The starting design is a 69-residue minibinder that lays its first helix across a largely helical patch of a nucleotidyltransferase substrate binding protein from Piscirickettsia salmonis.

Target sequence: MTQNQNRPRWVESLENYSKALDSLNKVVELSQQKTLSEFERDSLIKRFEFTYEEAVKTLTRYLEYEGHHDLKGSRTAFRRGVKINLLTDGQDWMDMIECRNAGAHNYSDVKAEKISEKVLNTFYPMLVDFKKKLSDLMEDKG

Starting design: MSAESRERMEKLLRGFVRAYARRNPVRKVDDEEVERFFREYMGIPDSPEAREIARRLLERLAAERAAAQ

Predicted starting complex, target first:
């Protein structure tokens, strides 16, 4: 029995990113059926935060796999990704960092509502697109 | 579908159209372009209503790009 023991670490992280994205998708799909309640909105934001963390981990591991090192935190990883044309529109990615940090302090209904709107309409499609791009890169490696 | 449901769908589709267009030129919006869009992102709801909305969004984007050149 052959195990895929030589898989790059970013491919392993991509699996976790995919699982996180599937979890986030469930609340996004619910948002297409109804206006989300406060609890559902909080769940959306929390699942976005988890998905964001897995995306950053995967991005960092991919960049390291490609020979980039000394990546200190998510801002550096995103800037590097844009520089090498792995990511498009660096400002939208920086906005995501800001919203992720704001979500950790979810103490206002108005703030949570604004964050959830950005997640639904901007960040979730960006995260889906990035996962697609990484999946395509994995197939090319095959 | 209700007006509220259509609005939520359009907002989500606009996000996907924006992401798609950053990697694809989107110059001529025919049936094949719409099909390519829905194949690109497997998680997007695919219905006659969604396809009509996506087509209009892609056409608007293509027109905006033509006007900007």
């Amino acid at each position: 029995m052959t195990q895929n023991q030589n898989r790059p670490r970013w491919v392993e992280s991509l699996e976790n990113y995919s699982k996180a994205l599937d979890s986030l998708n469930k609340v996004v799909e619910l948002s297409q059926q109804k206006t989300l309640s406060e609890f559902e909105r909080d769940s959306l934001i929390k699942r976005f935060e988890f998905t964001y963390e897995e995306a950053v981990k995967t991005l960092t591991r991919y960049l390291e796999y490609e020979g980039h090192h000394d990546l200190k935190g998510s801002r550096t990883a995103f800037r590097r990704g844009v520089k090498i044309n792995l990511l498009t529109d660096g400002q939208d990615w920086m906005d995501m960092i800001e919203c992720r940090n704001a979500g950790a302090h979810n103490y206002s209904d108005v703030k949570a509502e604004k964050i959830s709107e950005k997640v639904l309409n901007t960040f979730y499609p960006m995260l889906v697109d990035f996962k697609k791009k990484l999946s395509d890169l994995m197939e090319d490696k095959g | 579908m209700s007006a509220e449901s259509r609005e939520r769908m359009e907002k989500l589709l606009r996000g996907f159209v924006r992401a798609y267009a950053r990697r694809n030129p989107v110059r001529k919006v025919d049936d094949e372009e719409v099909e390519r869009f829905f194949r690109e992102y497997m998680g997007i709801p695919d219905s006659p209503e969604a396809r009509e909305i996506a087509r209009r969004l892609l056409e608007r984007l293509a027109a905006e790009r033509a006007a900007a050149q």

The binder's L12 and F16 rest on a mostly hydrophobic surface that includes the target's V28, Y124, P125 and V128. Farther along, binder R18 and R22 pair with target D89 and D92, and binder R23 with target D129. The second helix and the following loop add contacts through E40 and Y41.

All structures and outcomes here come from a prediction model and its scoring of the interface, with no experiment to confirm them. Each mutant is compared with the parent sequence, meaning the best design so far.

## S5→Q

Binder S5, early in the first helix, only grazes target Q32. What does the longer glutamine do here? The score is about level, and the parent sequence stays. Q5 finds no lasting partner, probably because it lies at the rim of the interface.

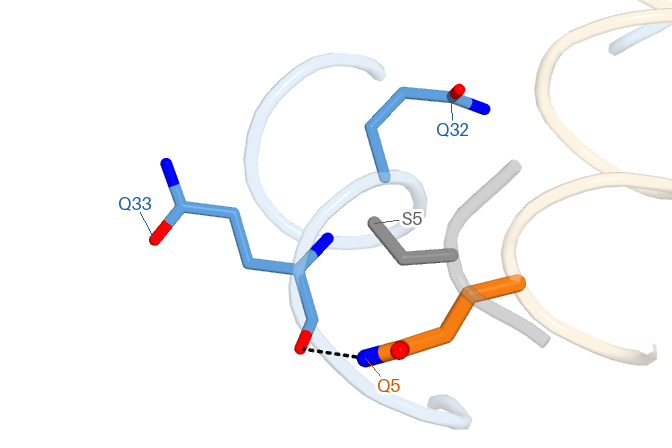
S5→Q near target Q32 and Q33, with the old side chain gray, the new one orange and target residues blue. The close-ups each come from a single predicted structure, whose polar contacts are dashed; the discussion ignores those that don't recur across predictions.

## Y41→H

The binder's loop residue Y41 lies against target V128 and D129 and hydrogen-bonds to the latter. How does a smaller ring compare? The two are roughly tied, so tyrosine remains. H41 merely brushes D129, which suggests that the tyrosine's contacts contribute little.

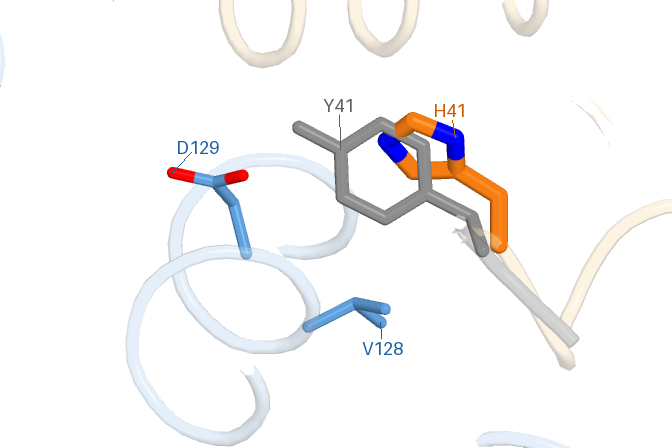
Y41→H beside target V128 and D129.

## M42→P

Next along the binder's loop, M42 has no steady contact with the target. Does proline make a difference there? This mutant is far superior by the score and becomes the parent sequence. P42 has no steady contact either, and binder Y41 slips off target V128, so contacts do not explain the gain. Proline restricts the backbone and may hold the loop in a useful shape.

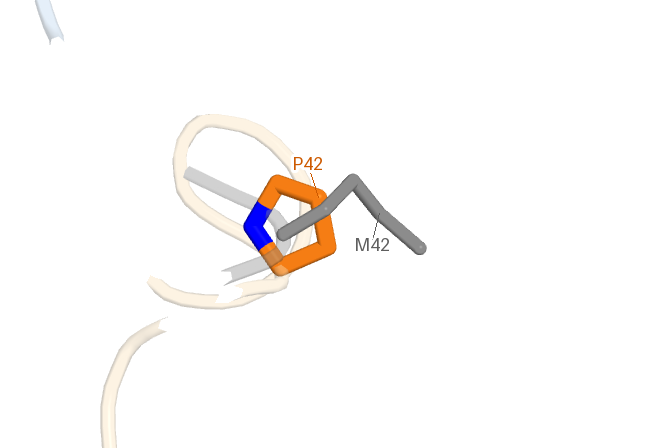
M42→P, with no target residue near enough to draw.

## F16→Y

Binder F16, midway along the first helix, sits against target Y124, P125 and V128. What follows from adding a hydroxyl to its ring? The result is far inferior, and the model cannot place the binder with confidence. A plausible reason is that this greasy pocket offers the hydroxyl neither room nor a hydrogen-bond partner.

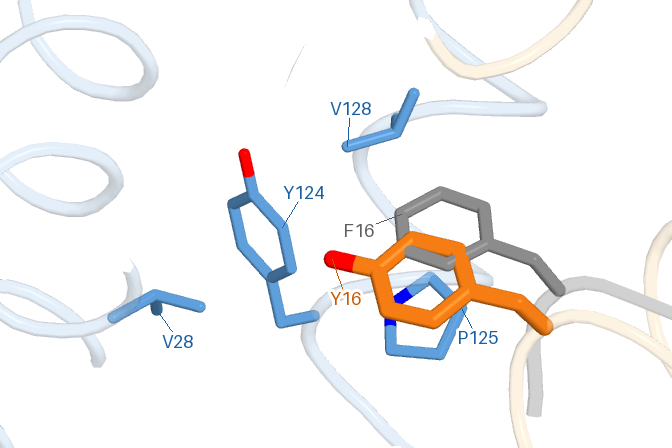
F16→Y among target V28, Y124, P125 and V128.

## G15→Q

Binder G15, also in the first helix, lightly touches target N121 and P125. How does a long polar side chain fare in its place? By the score, it is far inferior. No reliable binding pose emerges, perhaps because the helix passes too close to the target to admit glutamine.

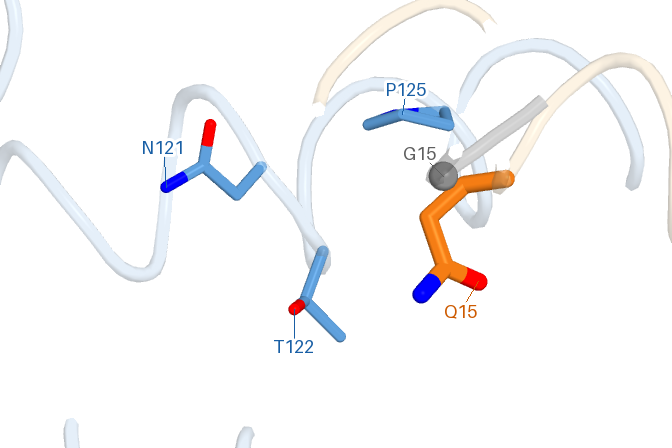
G15→Q facing target N121, T122 and P125.

## L12→F

In the parent sequence, binder L12 nestles against target V28, Q32 and Y124. What happens with a larger hydrophobic group? The swap proves far inferior. F12 touches the same three residues, and binder E40 even moves away from the like-charged target D129, so the contacts give no clear explanation. The flat, rigid ring may fit less well than leucine's branched tip.

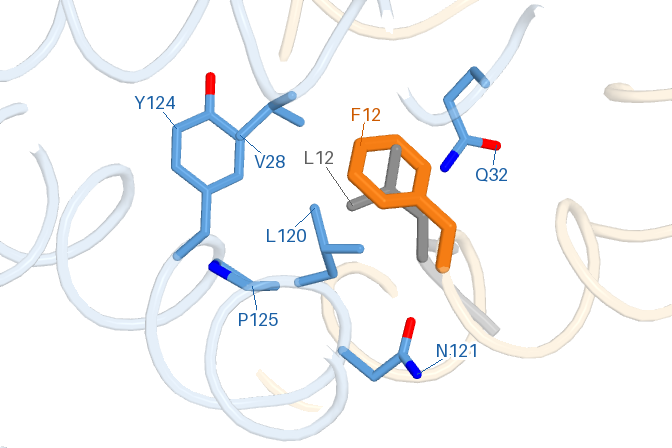
L12→F with target V28, Q32, Y124 and their neighbors.

## G15→A

Alanine adds just a methyl group to binder G15, where the helix skims target N121 and P125. What does so small a step bring? This mutant is also far inferior, with no dependable pose. Alanine normally suits a helix better than glycine does, so a shortage of space is the likelier cause.

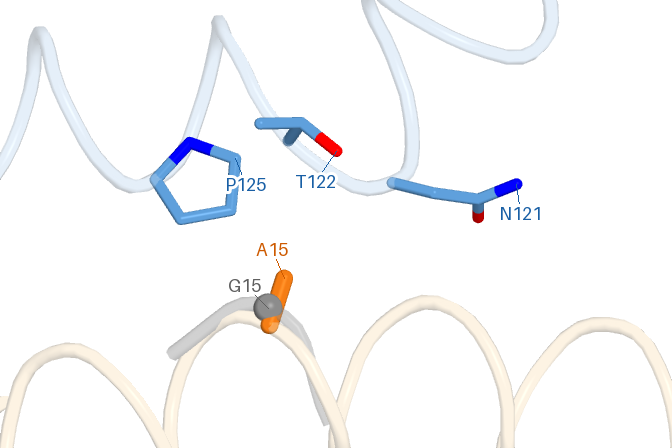
G15→A facing target N121, T122 and P125.

## G15→P

Proline would put a ring at the same spot, where binder G15 grazes target N121 and P125. How does it compare with glycine? It is inferior by the score, though less severely than alanine or glutamine.

P15 presses on target P125, and binder M9, Y41 and I44 gain contacts. However, binder R8 loses its hold on target S31 and K34, and binder R18 its salt bridge to target D92. Proline may bend or shift the helix, making room at a cost elsewhere. Glycine stays.

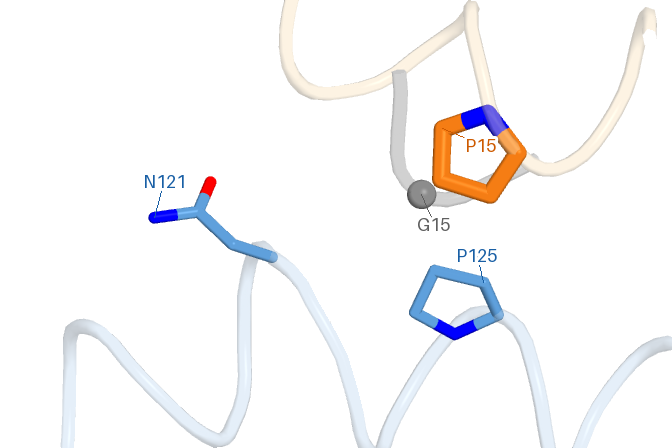
G15→P next to target N121 and P125.

## E40→T

Binder E40, in the second helix, leans on target K132 and forms a salt bridge with it, while lying near the acidic D129 and D136. What comes of a short, neutral side chain? The mutant is superior and takes over as the parent sequence.

T40 still rests on K132, although binder L12 loses contact with target V28. Relief from the two nearby negative charges probably outweighs the lost salt bridge.

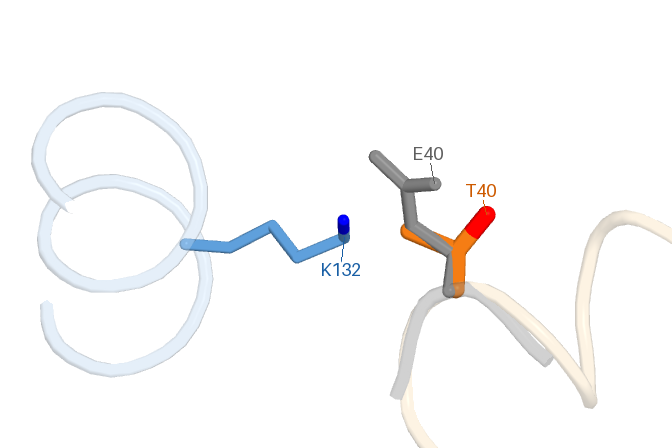
E40→T beside target K132.

## R8→Y

In the first helix, binder R8 hydrogen-bonds to the backbone of target S31, makes a backbone hydrogen bond with Q32 and lies along K34. How does tyrosine do in this role? The score marks it as far inferior, and the binder's placement becomes uncertain. A stiff ring probably cannot copy arginine's reach and multiple hydrogen-bond donors where this target helix ends.

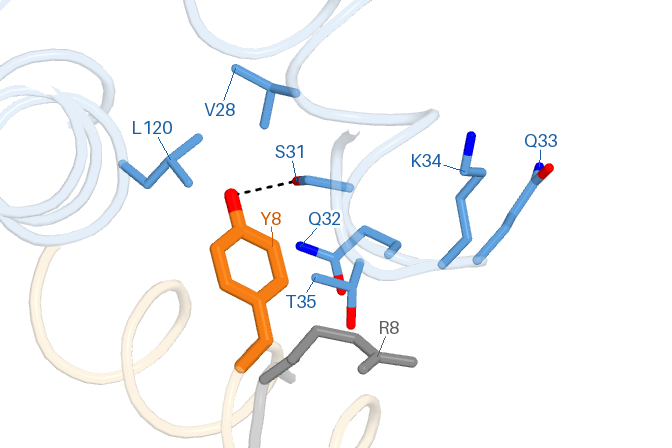
R8→Y near target S31, Q32, K34 and surrounding residues.

## R23→E

Late in the first helix, binder R23 forms a salt bridge with target D129 and lies against K133. With both charges nearby, what does reversing its own charge do? The mutant is far inferior. E23 does pair with K133, but it gives up D129 and brings a negative charge close to that aspartate, apparently a poor trade.

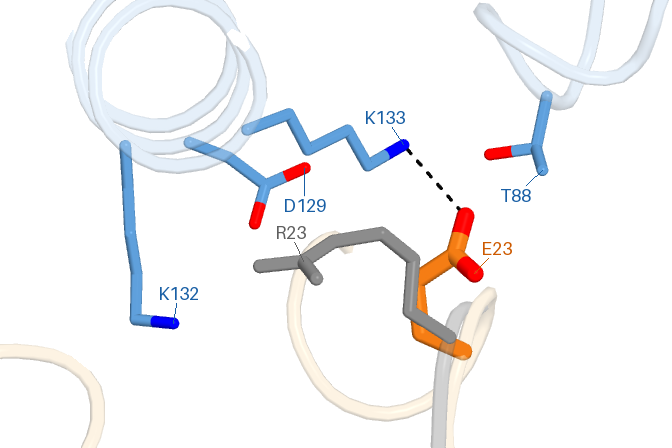
R23→E among target T88, D129, K132 and K133.

## R23→H

Histidine is shorter than arginine and mostly neutral. How does it fare in place of binder R23, between target D129 and K133? It is inferior, by a smaller margin than glutamate.

H23 hydrogen-bonds to D129, which seems an incomplete substitute for a salt bridge. Elsewhere, binder L12 regains target V28, while binder R8 loses its backbone hydrogen bond with target Q32.

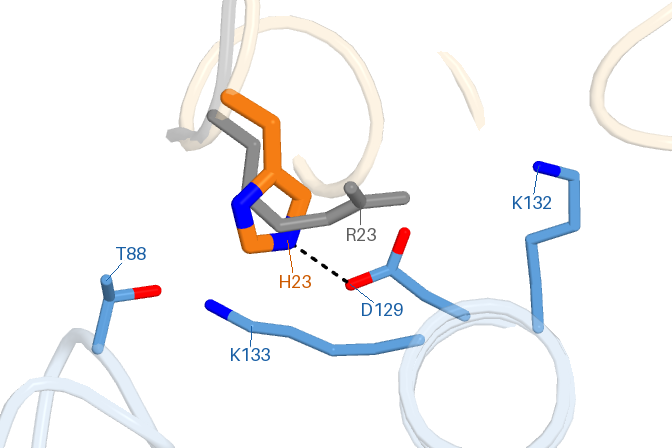
R23→H among target T88, D129, K132 and K133.

## A19→V

Binder A19, one helical turn beyond G15, touches only target D129. What do two more methyl groups do here? By the score the mutant is superior, and it becomes the parent sequence. V19 reaches target P125 and M126 as well as D129, and binder L12 settles back onto target V28. Valine appears to fill a space that alanine leaves open.

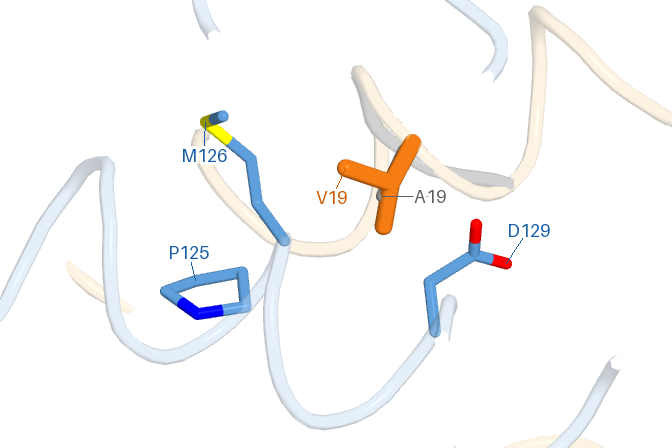
A19→V against target P125, M126 and D129.

## R23→M

With V19 in place, binder R23 bridges to target D129, hydrogen-bonds to the backbone of L86 and rests on T88 and the like-charged K133. How does a long, uncharged side chain compare? Methionine is inferior. It only brushes T88 and K133 and makes neither polar link. All three replacements thus point to arginine's charged tip as the valuable feature.

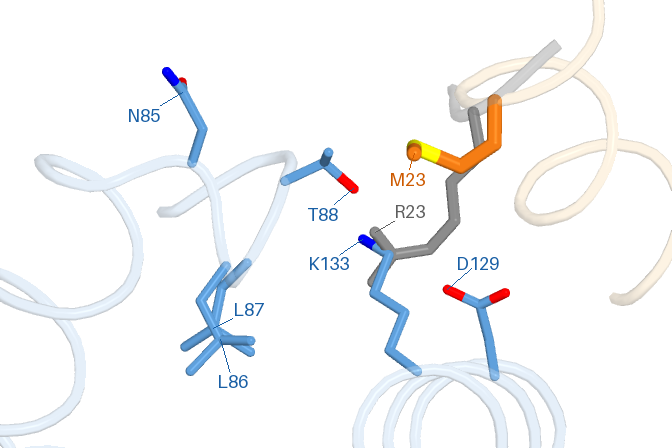
R23→M near target L86, T88, D129 and K133.

## S5→Q in the current parent sequence

Binder S5 now has no steady target contact. Does glutamine behave differently in this setting? Again the score is about even, and serine stays. Q5 grazes target Q32 and Q33, and binder E4 gains a hydrogen bond to target T35, but these peripheral contacts seem to add little.

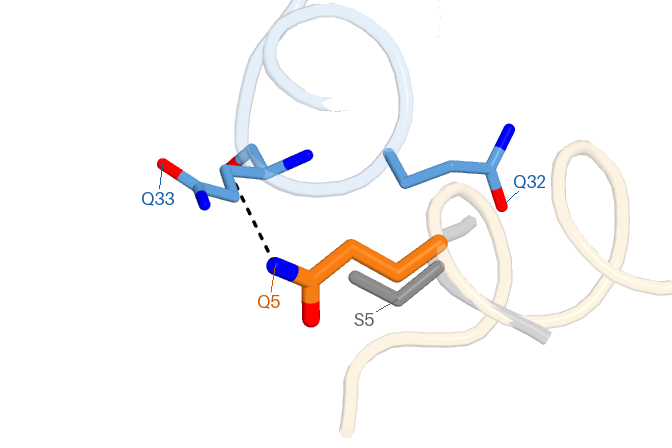
S5→Q near target Q32 and Q33 in the later design.

## R18→E

Binder R18, in the first helix, forms a salt bridge with target D92. What does a charge reversal do at this site? The score hardly moves, so the parent sequence is kept. E18 has no lasting target contact. It may simply turn toward solvent, leaving binder R22 to serve the acidic patch.

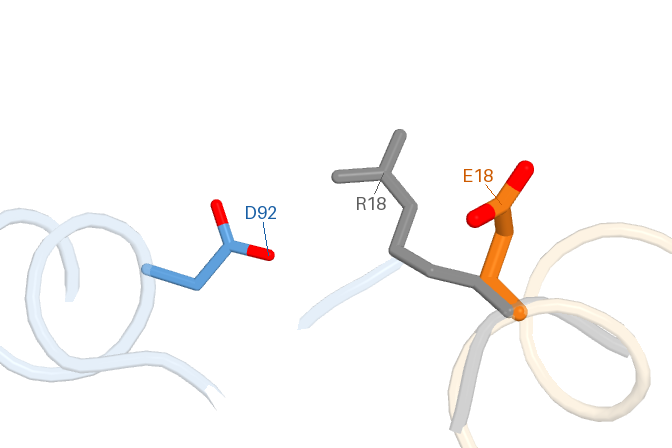
R18→E near target D92.

## What the predictions favor

The best design carries M42→P + E40→T + A19→V. It is far superior to the start by the score, and its interface is predicted with confidence.

Final design: MSAESRERMEKLLRGFVRVYARRNPVRKVDDEEVERFFRTYPGIPDSPEAREIARRLLERLAAERAAAQ

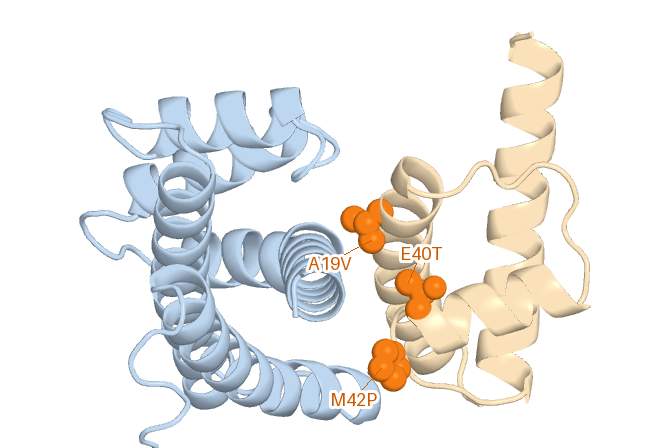
The final complex, with the target pale blue, the binder pale orange and the changed side chains as orange spheres.

The predictions favor a first helix whose hydrophobic face fits the target closely. That means leucine at binder position 12 against target V28 and Q32, phenylalanine at 16 against Y124, P125 and V128, and valine at 19 against P125 and M126. Glycine is preferred at 15, where the helix appears to run closest.

Arginines flank this core, with binder R8 bonding to the backbone of target S31 and binder R23 pairing with target D129. Binder R22 bridges target D89 and D92, though no mutant tests it. Beyond the first helix, the model prefers neutral threonine at 40 and proline at 42, and it is indifferent to the swaps tried at 5, 18 and 41.

For predicted binding, the things to avoid are a side chain at 15, extra bulk at 12, a hydroxyl on the ring at 16, loss of arginine at 8 or 23, and negative charge near target D129.